# Shaping a minibinder against a Cytophagales plasmid stabilization protein

The binding site on this plasmid stabilization protein from Cytophagales mixes nonpolar side chains with charged and polar ones. A binder must cover the greasy surface without leaving the nearby polar groups stripped of water and short of partners.

Target sequence: MQVYITPRAERNFDSIVDDIKQKWGQKTAKEFIQKVDEIFKLLKNYPLMGQVENNDIRGFQLSRQTRILYRIRDNKIIVLSFFDVRQDPKKKLG

Starting minibinder, 67 residues: DLLEKLKEILKKSGNKYFTQNVERFLEKMIKEAKNSKEGRAELKKFILDILPFFEKFEKFDKLLNLQ

The two are predicted to dock like this:
């Protein structure tokens, strides 16, 4: 099973990383990226771990502030969003 | 016992949101393990796959909450 990250999810992730880099430094941001990569490796092996939220959309809560939204299609995990609850709720998926 | 070690670690976690995902999925796998050899094999594999995440969990938990 492969992981595909949508342009929206990529922008969400980049924004989170930039915020961490600014507040905590580049080393901490790199460690965060590594940990998220480890979570995706786990999710590839256990794609049903995320709780169904809407039809074929699943949510995997990383922390109090961040939820990964994804769907499973054609033996791929399609990452739709890294939703940060501190951001505007109207931009959750688009 | 690896399962009891994992349960102990999940109790100690400060990030209940991440661990809730793991706990919910673990309960499902335990139920399936009672029903088949395949379920027992999958449970063992999951525990072995997930335990390394938690060996550094305090740092991991802090990183996830830095936002």
């Amino acid at each position: 099973m492969q992981v595909y990250i949508t342009p929206r999810a990529e922008r969400n992730f980049d924004s989170i990383v930039d915020d961490i880099k600014q507040k905590w430094g580049q080393k901490t941001a790199k460690e965060f990226i590594q940990k998220v990569d480890e979570i995706f490796k786990l999710l590839k092996n256990y794609p049903l771990m995320g709780q169904v939220e809407n039809n074929d959309i699943r949510g995997f809560q990383l922390s109090r502030q961040t939820r990964i939204l994804y769907r499973i299609r054609d033996n791929k995990i399609i990452v739709l969003s890294f939703f940060d609850v501190r951001q505007d709720p109207k931009k959750k998926l688009g | 016992d690896l399962l009891e070690k994992l349960k102990e670690i999940l109790k100690k976690s400060g990030n209940k949101y991440f661990t809730q995902n793991v706990e919910r999925f673990l309960e499902k796998m335990i139920k399936e393990a009672k029903n088949s050899k395949e379920g027992r094999a999958e449970l063992k594999k999951f525990i072995l796959d997930i335990l390394p995440f938690f060996e550094k969990f305090e740092k991991f938990d802090k990183l996830l909450n830095l936002q």

All structures and binding effects here are computed, and none has been tested experimentally. Each candidate applies several edits together to the running best, initially the starting design. Target residues are always introduced as such, and all others belong to the binder.

## The binder's C-terminal stretch and target Y46

Candidate 1 is N15→L + K59→L + L63→F + L66→I. N15 hydrogen-bonds to the backbone of target L62, K59 pairs with target E31, and the leucines cover target I20, W24, E31 and K35. Relative to the running best, the edits are predicted to make a poorer binder. L15 and L59 find no lasting partner, F63 moves to target T28, and I66 keeps only target W24. The lost polar bonds probably contribute.

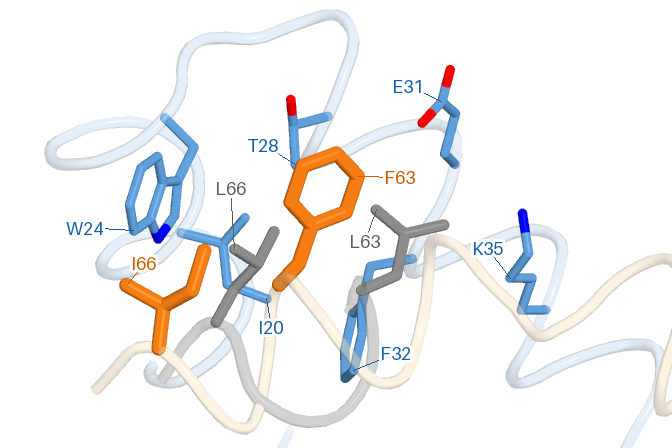
L63→F + L66→I near target W24, T28 and E31, with old side chains gray, new ones orange and target residues blue. Throughout, dashed lines are the polar contacts of just the one model drawn; only those that persist from model to model count as bonds in the text.

Candidate 2 is F25→D + F46→Y + F53→Y + F60→H. F25 and F46 share target Y46 and M49, while F53 and F60 share target I39. This yields a binder expected to grip far less firmly than the running best. It has no reliable modeled placement. Every edit adds polarity, which may make these side chains harder to bury.

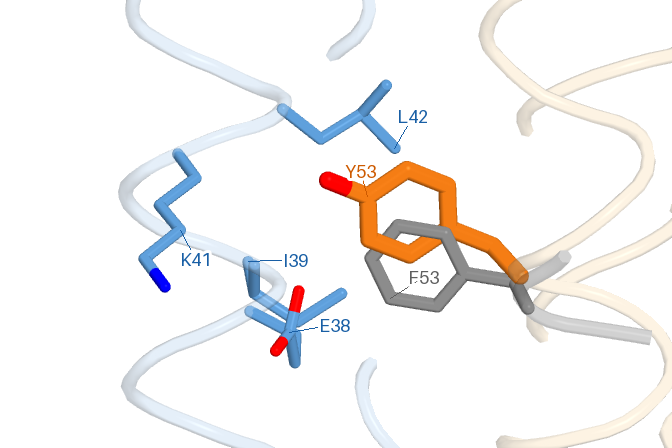
F53→Y beside target E38, I39 and L42.

Candidate 3 is F46→I + D49→Y + L64→F + Q67→N. F46 covers target Y46 and M49, L64 touches target I39, and D49 and Q67 hydrogen-bond to target Y46 and T66, respectively. Affinity is estimated to be lower than that of the running best. Y49 bonds to target N45 instead, and F64 reaches target F32 and V36, but I46 loses target M49 and N67 keeps only target R86. The added aromatic contact apparently cannot cover the losses.

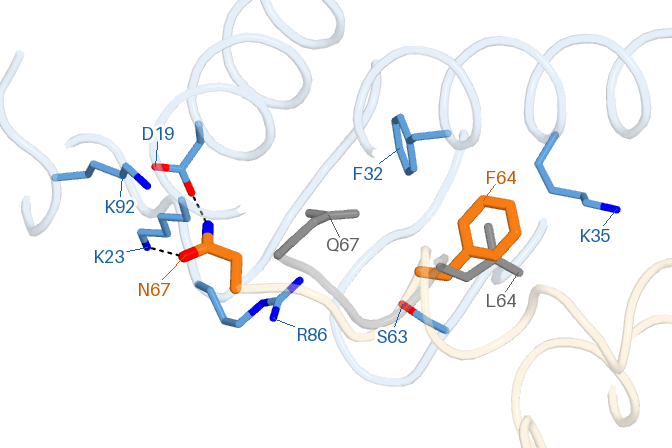
Q67→N + L64→F among target F32, K35, S63 and R86.

Candidate 4 is F25→L + K45→Y + L63→Q + L64→T. F25 spans target Y46, L48 and M49, K45 hydrogen-bonds to target Y46, and the leucines meet target E31, K35 and I39. With these edits in place, predicted binding falls. The binder shifts, L25 retains only target Y46, and Y45 and Q63 make glancing contact. Reduced nonpolar coverage may outweigh T64's new backbone bond to target R86.

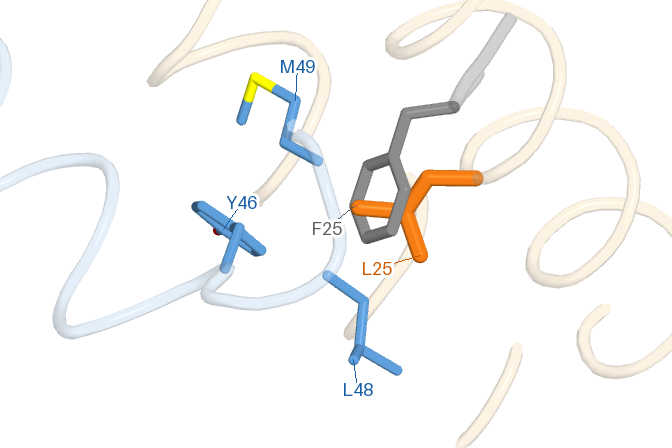
F25→L beside target Y46, L48 and M49.

## Helix 2 and the region around target Q61

Candidate 5 is Y17→F + R24→S + F25→M + K45→F. Y17 lies against target Q61, S63 and R64, R24 grazes target Q51, and F25 and K45 engage target Y46. Modeled target engagement is greatly reduced relative to the running best. No dependable bound structure emerges, so the cause is unclear, though phenylalanine cannot supply K45's side-chain hydrogen bond.

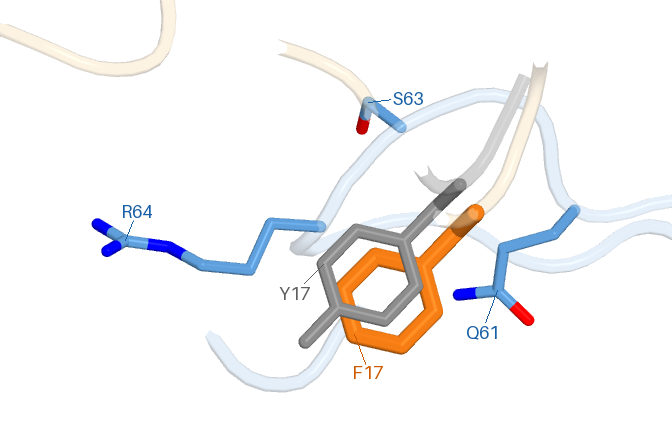
Y17→F beside target Q61, S63 and R64.

Candidate 6 is Y17→R + F46→H + L63→D + L66→R, replacing residues that touch target Q61, M49, K35 and W24, respectively. The edits are predicted to make a much poorer binder than the running best. Its position on the target is uncertain. Putting charged or polar groups in so many hydrophobic positions plausibly removes much of the drive to associate.

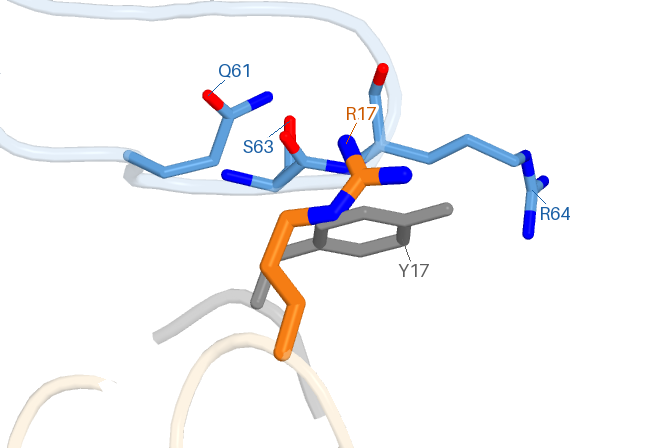
Y17→R near target Q61, S63 and R64, with the variant overlaid on the earlier design's pose.

Candidate 7 is Y17→T + D49→Y + F53→H + L66→V. F53 covers target E38, I39 and L42, while Y17, D49 and L66 meet target R64, Y46 and W24, respectively. The resulting binder is expected to grip less firmly. It shifts, and although Y49 again bonds to target N45, H53 only skims target E38, T17 loses target R64 and V66 disengages. The smaller, polar histidine probably covers this helix face poorly.

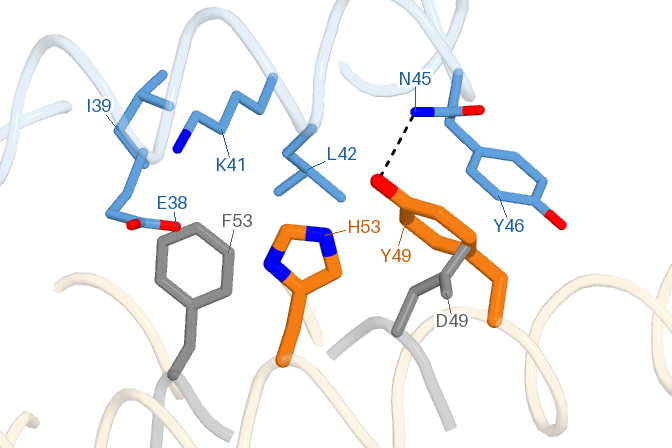
D49→Y + F53→H along target E38, L42, N45 and Y46.

Candidate 8 is N21→F + F46→Y + F53→Y + L66→I. N21 touches target F60 and hydrogen-bonds to the backbone of target Q61, and the others contact target M49, L42 and W24, respectively. Estimated affinity is far below that of the running best. The complex cannot be modeled with confidence. Crowding at position 21 and burial of the new hydroxyls are both possible causes.

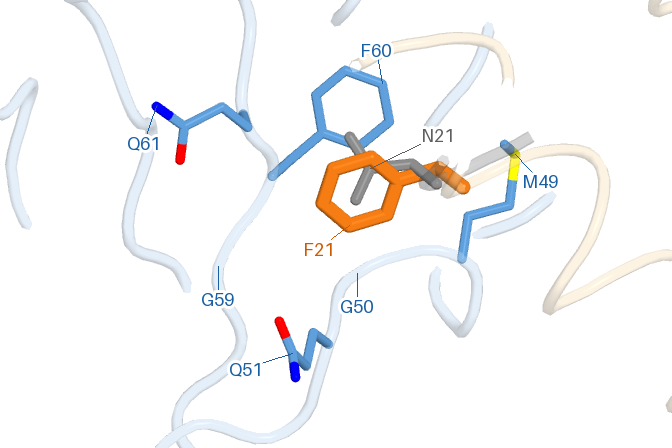
N21→F near target M49, F60 and Q61.

Candidate 9 is Y17→E + E27→D + N65→A + L66→Q. Y17 rests on target Q61, S63 and R64, E27 has no regular partner, N65 brushes the loop around target R64, and L66 covers target I20 and W24. With these edits, computed binding falls. E17 hydrogen-bonds to target Q61, but the binder moves, N21 loses its own bond there, and Q66 lets go. F18 and F60 also leave target I39, a likely cost.

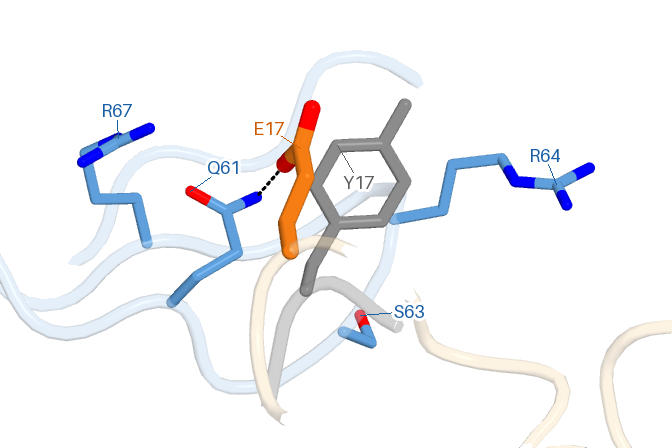
Y17→E beside target Q61, S63, R64 and R67.

Candidate 10 is Y17→G + N21→T + L63→K + L66→Q. Y17 and N21 engage target Q61, L63 meets target E31 and K35, and L66 covers target I20 and W24. The predicted effect is reduced target engagement. In a shifted pose, G17 hardly reaches the target, T21 contacts target M49 and F60, and K63 forms a salt bridge with target E31. These gains may not repay Q66's detachment and the thinner coverage of target I39.

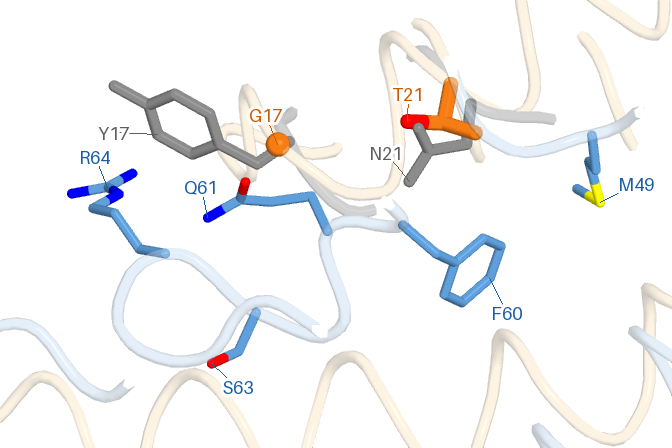
N21→T + Y17→G near target M49, F60, Q61 and S63.

## The surface from target I39 to Q51

Candidate 11 is F18→M + F46→V + D49→A + I50→E. F18 touches target I39 and F60, both F46 and D49 engage target Y46, and I50 meets target L42. Relative to the running best, this is predicted to be a much poorer binder. No trustworthy placement is found. A carboxylate facing leucine, together with the loss of aromatic rings, could disrupt the nonpolar center.

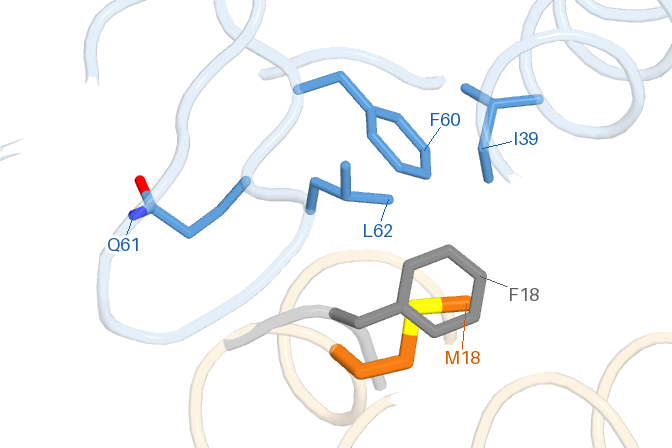
F18→M near target I39, F60 and L62.

Candidate 12 is F46→L + I50→V + F53→Y + L63→R. F46 covers target Y46 and M49, I50 and F53 share target L42, and L63 meets target E31 and K35. The edits yield a looser predicted grip. V50 keeps its contact and R63 pairs with target E31, but L46 loses target M49 and Y53 lacks phenylalanine's contact with target I39. Again, a salt bridge seems insufficient compensation for lost packing.

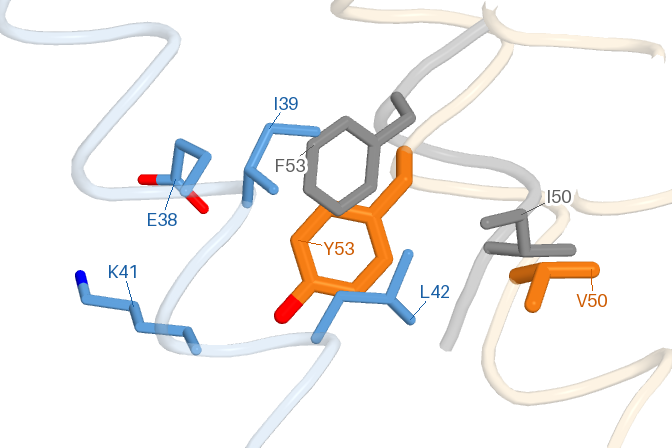
F53→Y + I50→V beside target E38, I39 and L42.

Candidate 13 is N15→S + F25→Y + F46→V + L63→V. N15 bonds to the backbone of target L62, the phenylalanines share target Y46 and M49, and L63 touches target E31 and K35. Affinity is estimated to be lower than that of the running best. Y25 preserves the old ring's contacts and V63 meets target E31 and F32. The likelier costs are S15's missing hydrogen bond and V46's failure to reach target M49.

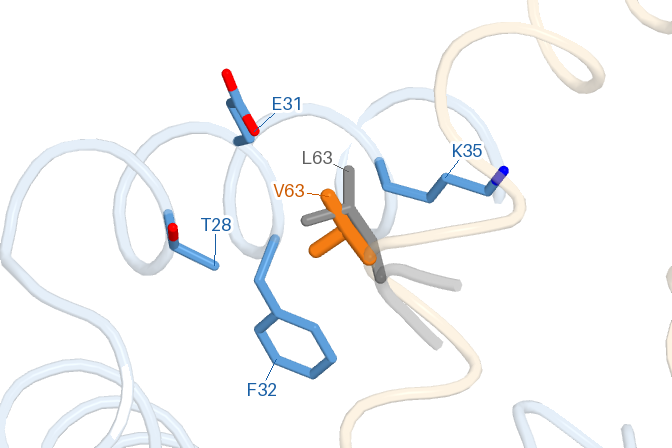
L63→V among target T28, E31, F32 and K35.

Candidate 14 is Y17→G + N21→T + F25→Y + L64→M. Y17 and N21 engage target Q61, F25 spans target Y46, L48 and M49, and L64 touches target I39. With these edits in place, predicted binding rises, and all are carried into the new running best.

The binder shifts, leaving G17 with only faint contact. T21 meets target M49 and F60, Y25 keeps the old ring's partners, M64 reaches target W24, and F18 gains target L42 and M49. Better nonpolar packing is a plausible explanation. Candidate 10 shares Y17→G + N21→T, so that pair's effect evidently cannot be judged apart from the accompanying edits.

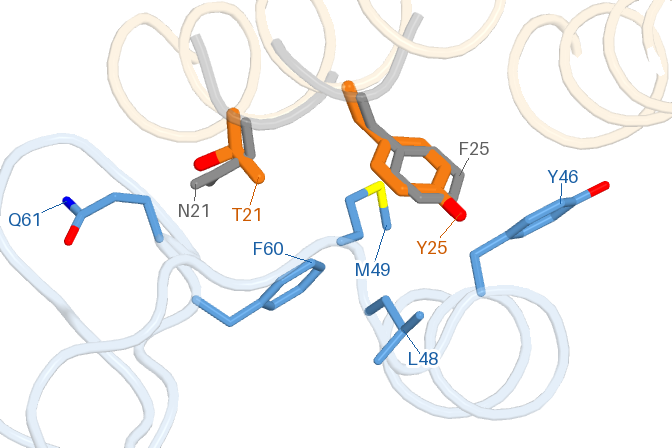
F25→Y + N21→T against target Y46, L48, M49 and F60.

Candidate 15 is Y25→L + K45→I + F53→M + F57→H. Y25 and K45 engage target Y46, F53 covers target K35, E38, I39 and L42, and F57 lies on target Q34, K35 and E38. Computed engagement is sharply reduced relative to the running best. The bound arrangement is unresolved, but losing broad hydrophobic rings and the lysine's hydrogen bond could weaken both patches at once.

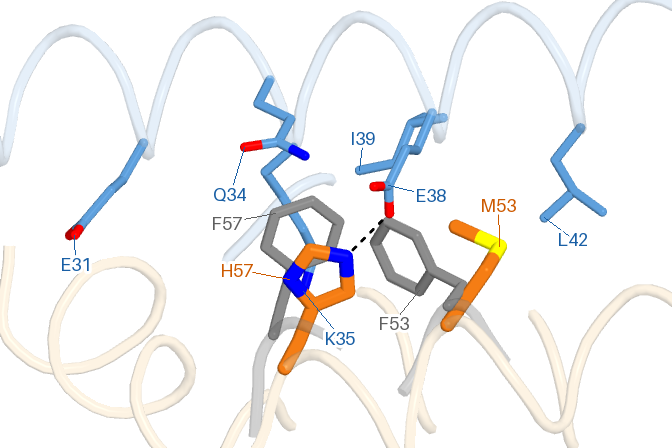
F53→M + F57→H along target Q34, K35, E38, I39 and L42.

Candidate 16 is K7→R + R24→I + L51→I + N65→A. R24 touches and hydrogen-bonds to target Q51, N65 grazes target R64, and K7 and L51 have no consistent target partner. The edits are predicted to make a better binder, which becomes the running best. I24 rests against target Q51 without the hydrogen bond, and the other new residues make no lasting contact. The contacts do not explain the gain, though alanine may favor the helix at position 65.

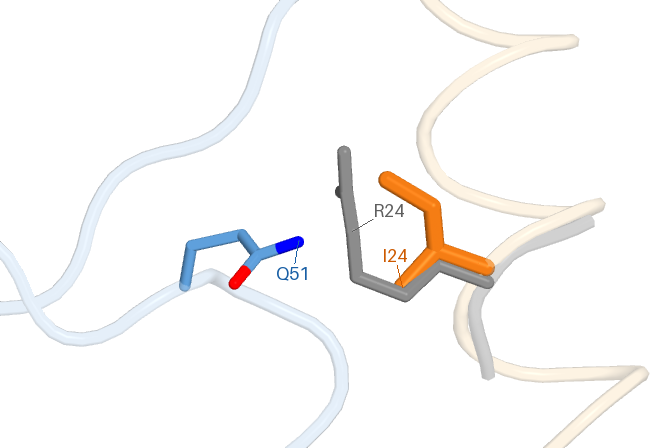
R24→I beside target Q51.

## Helix 3 and the face around target K35

Candidate 17 is Y25→Q + F46→Y + F60→R + D61→N. Y25 and F46 share target Y46 and M49, F60 spans target T28, E31, F32 and K35, and D61 forms a salt bridge with target K35. This yields a binder expected to grip far less firmly. The new tyrosine keeps its packing partners, but Q25 retains only target M49, R60 merely brushes target Q34, and N61 disengages. Lost ring contacts and the broken ion pair probably both matter.

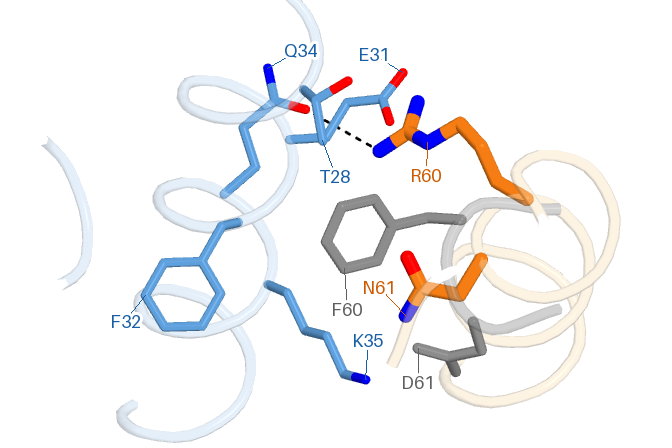
F60→R + D61→N near target E31, F32, Q34 and K35.

Candidate 18 is N15→L + F57→D + F60→T + L63→S. N15 bonds to the backbone of target L62, the phenylalanines cover the helix around target K35, and L63 skims target T28. Estimated affinity is much lower than that of the running best. D57 pairs with target K35 but sits near the like charge of target E38, while the other new residues scarcely make contact. Small polar groups seem unable to replace the rings.

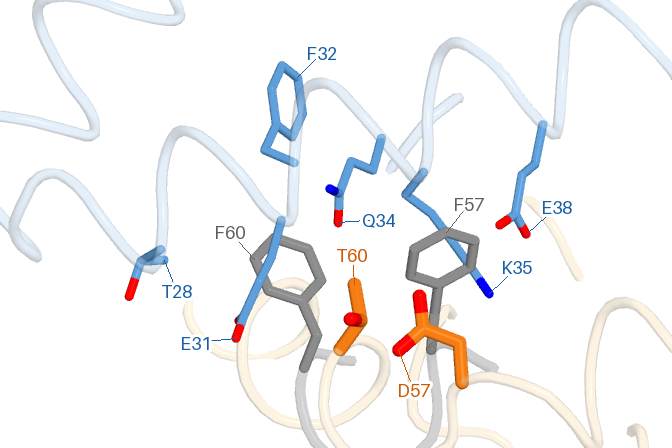
F57→D + F60→T along target E31, F32, K35 and E38.

Candidate 19 is N15→W + F53→Q + F60→W + M64→V. N15 bonds to the backbone of target L62, the phenylalanines line the helix from target T28 to L42, and M64 touches target W24. With these edits, modeled binding falls steeply. W15 touches target L62 without the hydrogen bond, Q53 makes only slight contact, W60 keeps just target E31 and F32, and V64 leaves target W24. D61's salt bridge also disappears. Extra bulk apparently cannot substitute for fit.

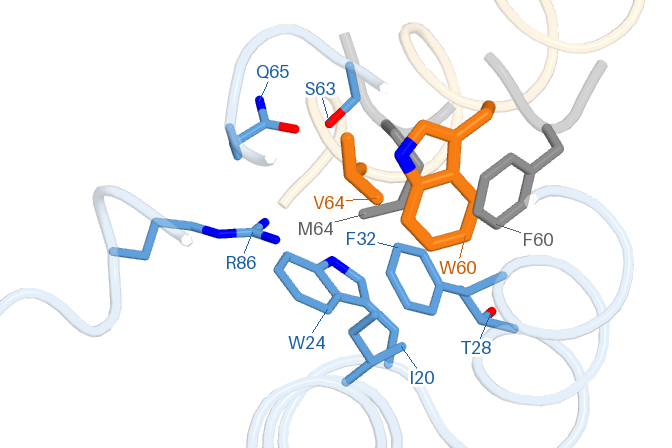
F60→W + M64→V near target W24, F32, Q65 and R86.

## The interface as a whole

The overall best is candidate 16, predicted to bind far better than the starting design. It combines Y17→G + N21→T + F25→Y + L64→M with K7→R + R24→I + L51→I + N65→A.

Final sequence: DLLEKLREILKKSGNKGFTQTVEIYLEKMIKEAKNSKEGRAELKKFILDIIPFFEKFEKFDKLMALQ

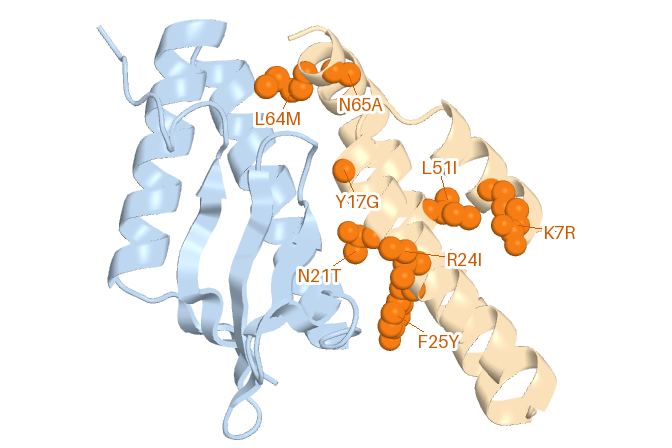
The final complex, with the target pale blue, the binder pale orange and side chains that differ from the start as orange spheres.

Because the edits come in groups, preferences at single positions are inferences. The predictions favor a hydrophobic center in which F18, F46, I50 and F53 cover target I39, L42, Y46, M49 and F60. Position 25 suits phenylalanine or tyrosine, either of which spans target Y46, L48 and M49. Binder F57 and F60 extend the aromatic surface along the helix around target K35, where even charged side chains offer nonpolar stems. Compact T21, nonpolar I24 and flexible M64 fit against target F60, Q51 and W24, respectively.

Around this center, the favored design places specific polar partners: N15 at the backbone of target L62, K45 and D49 at target Y46, K56 opposite target E38, and D61 opposite target K35. The predictions disfavor shrinking the rings at binder positions 46, 53, 57 and 60 or making them more polar, putting charge against nonpolar patches, and giving up broad packing for an isolated salt bridge.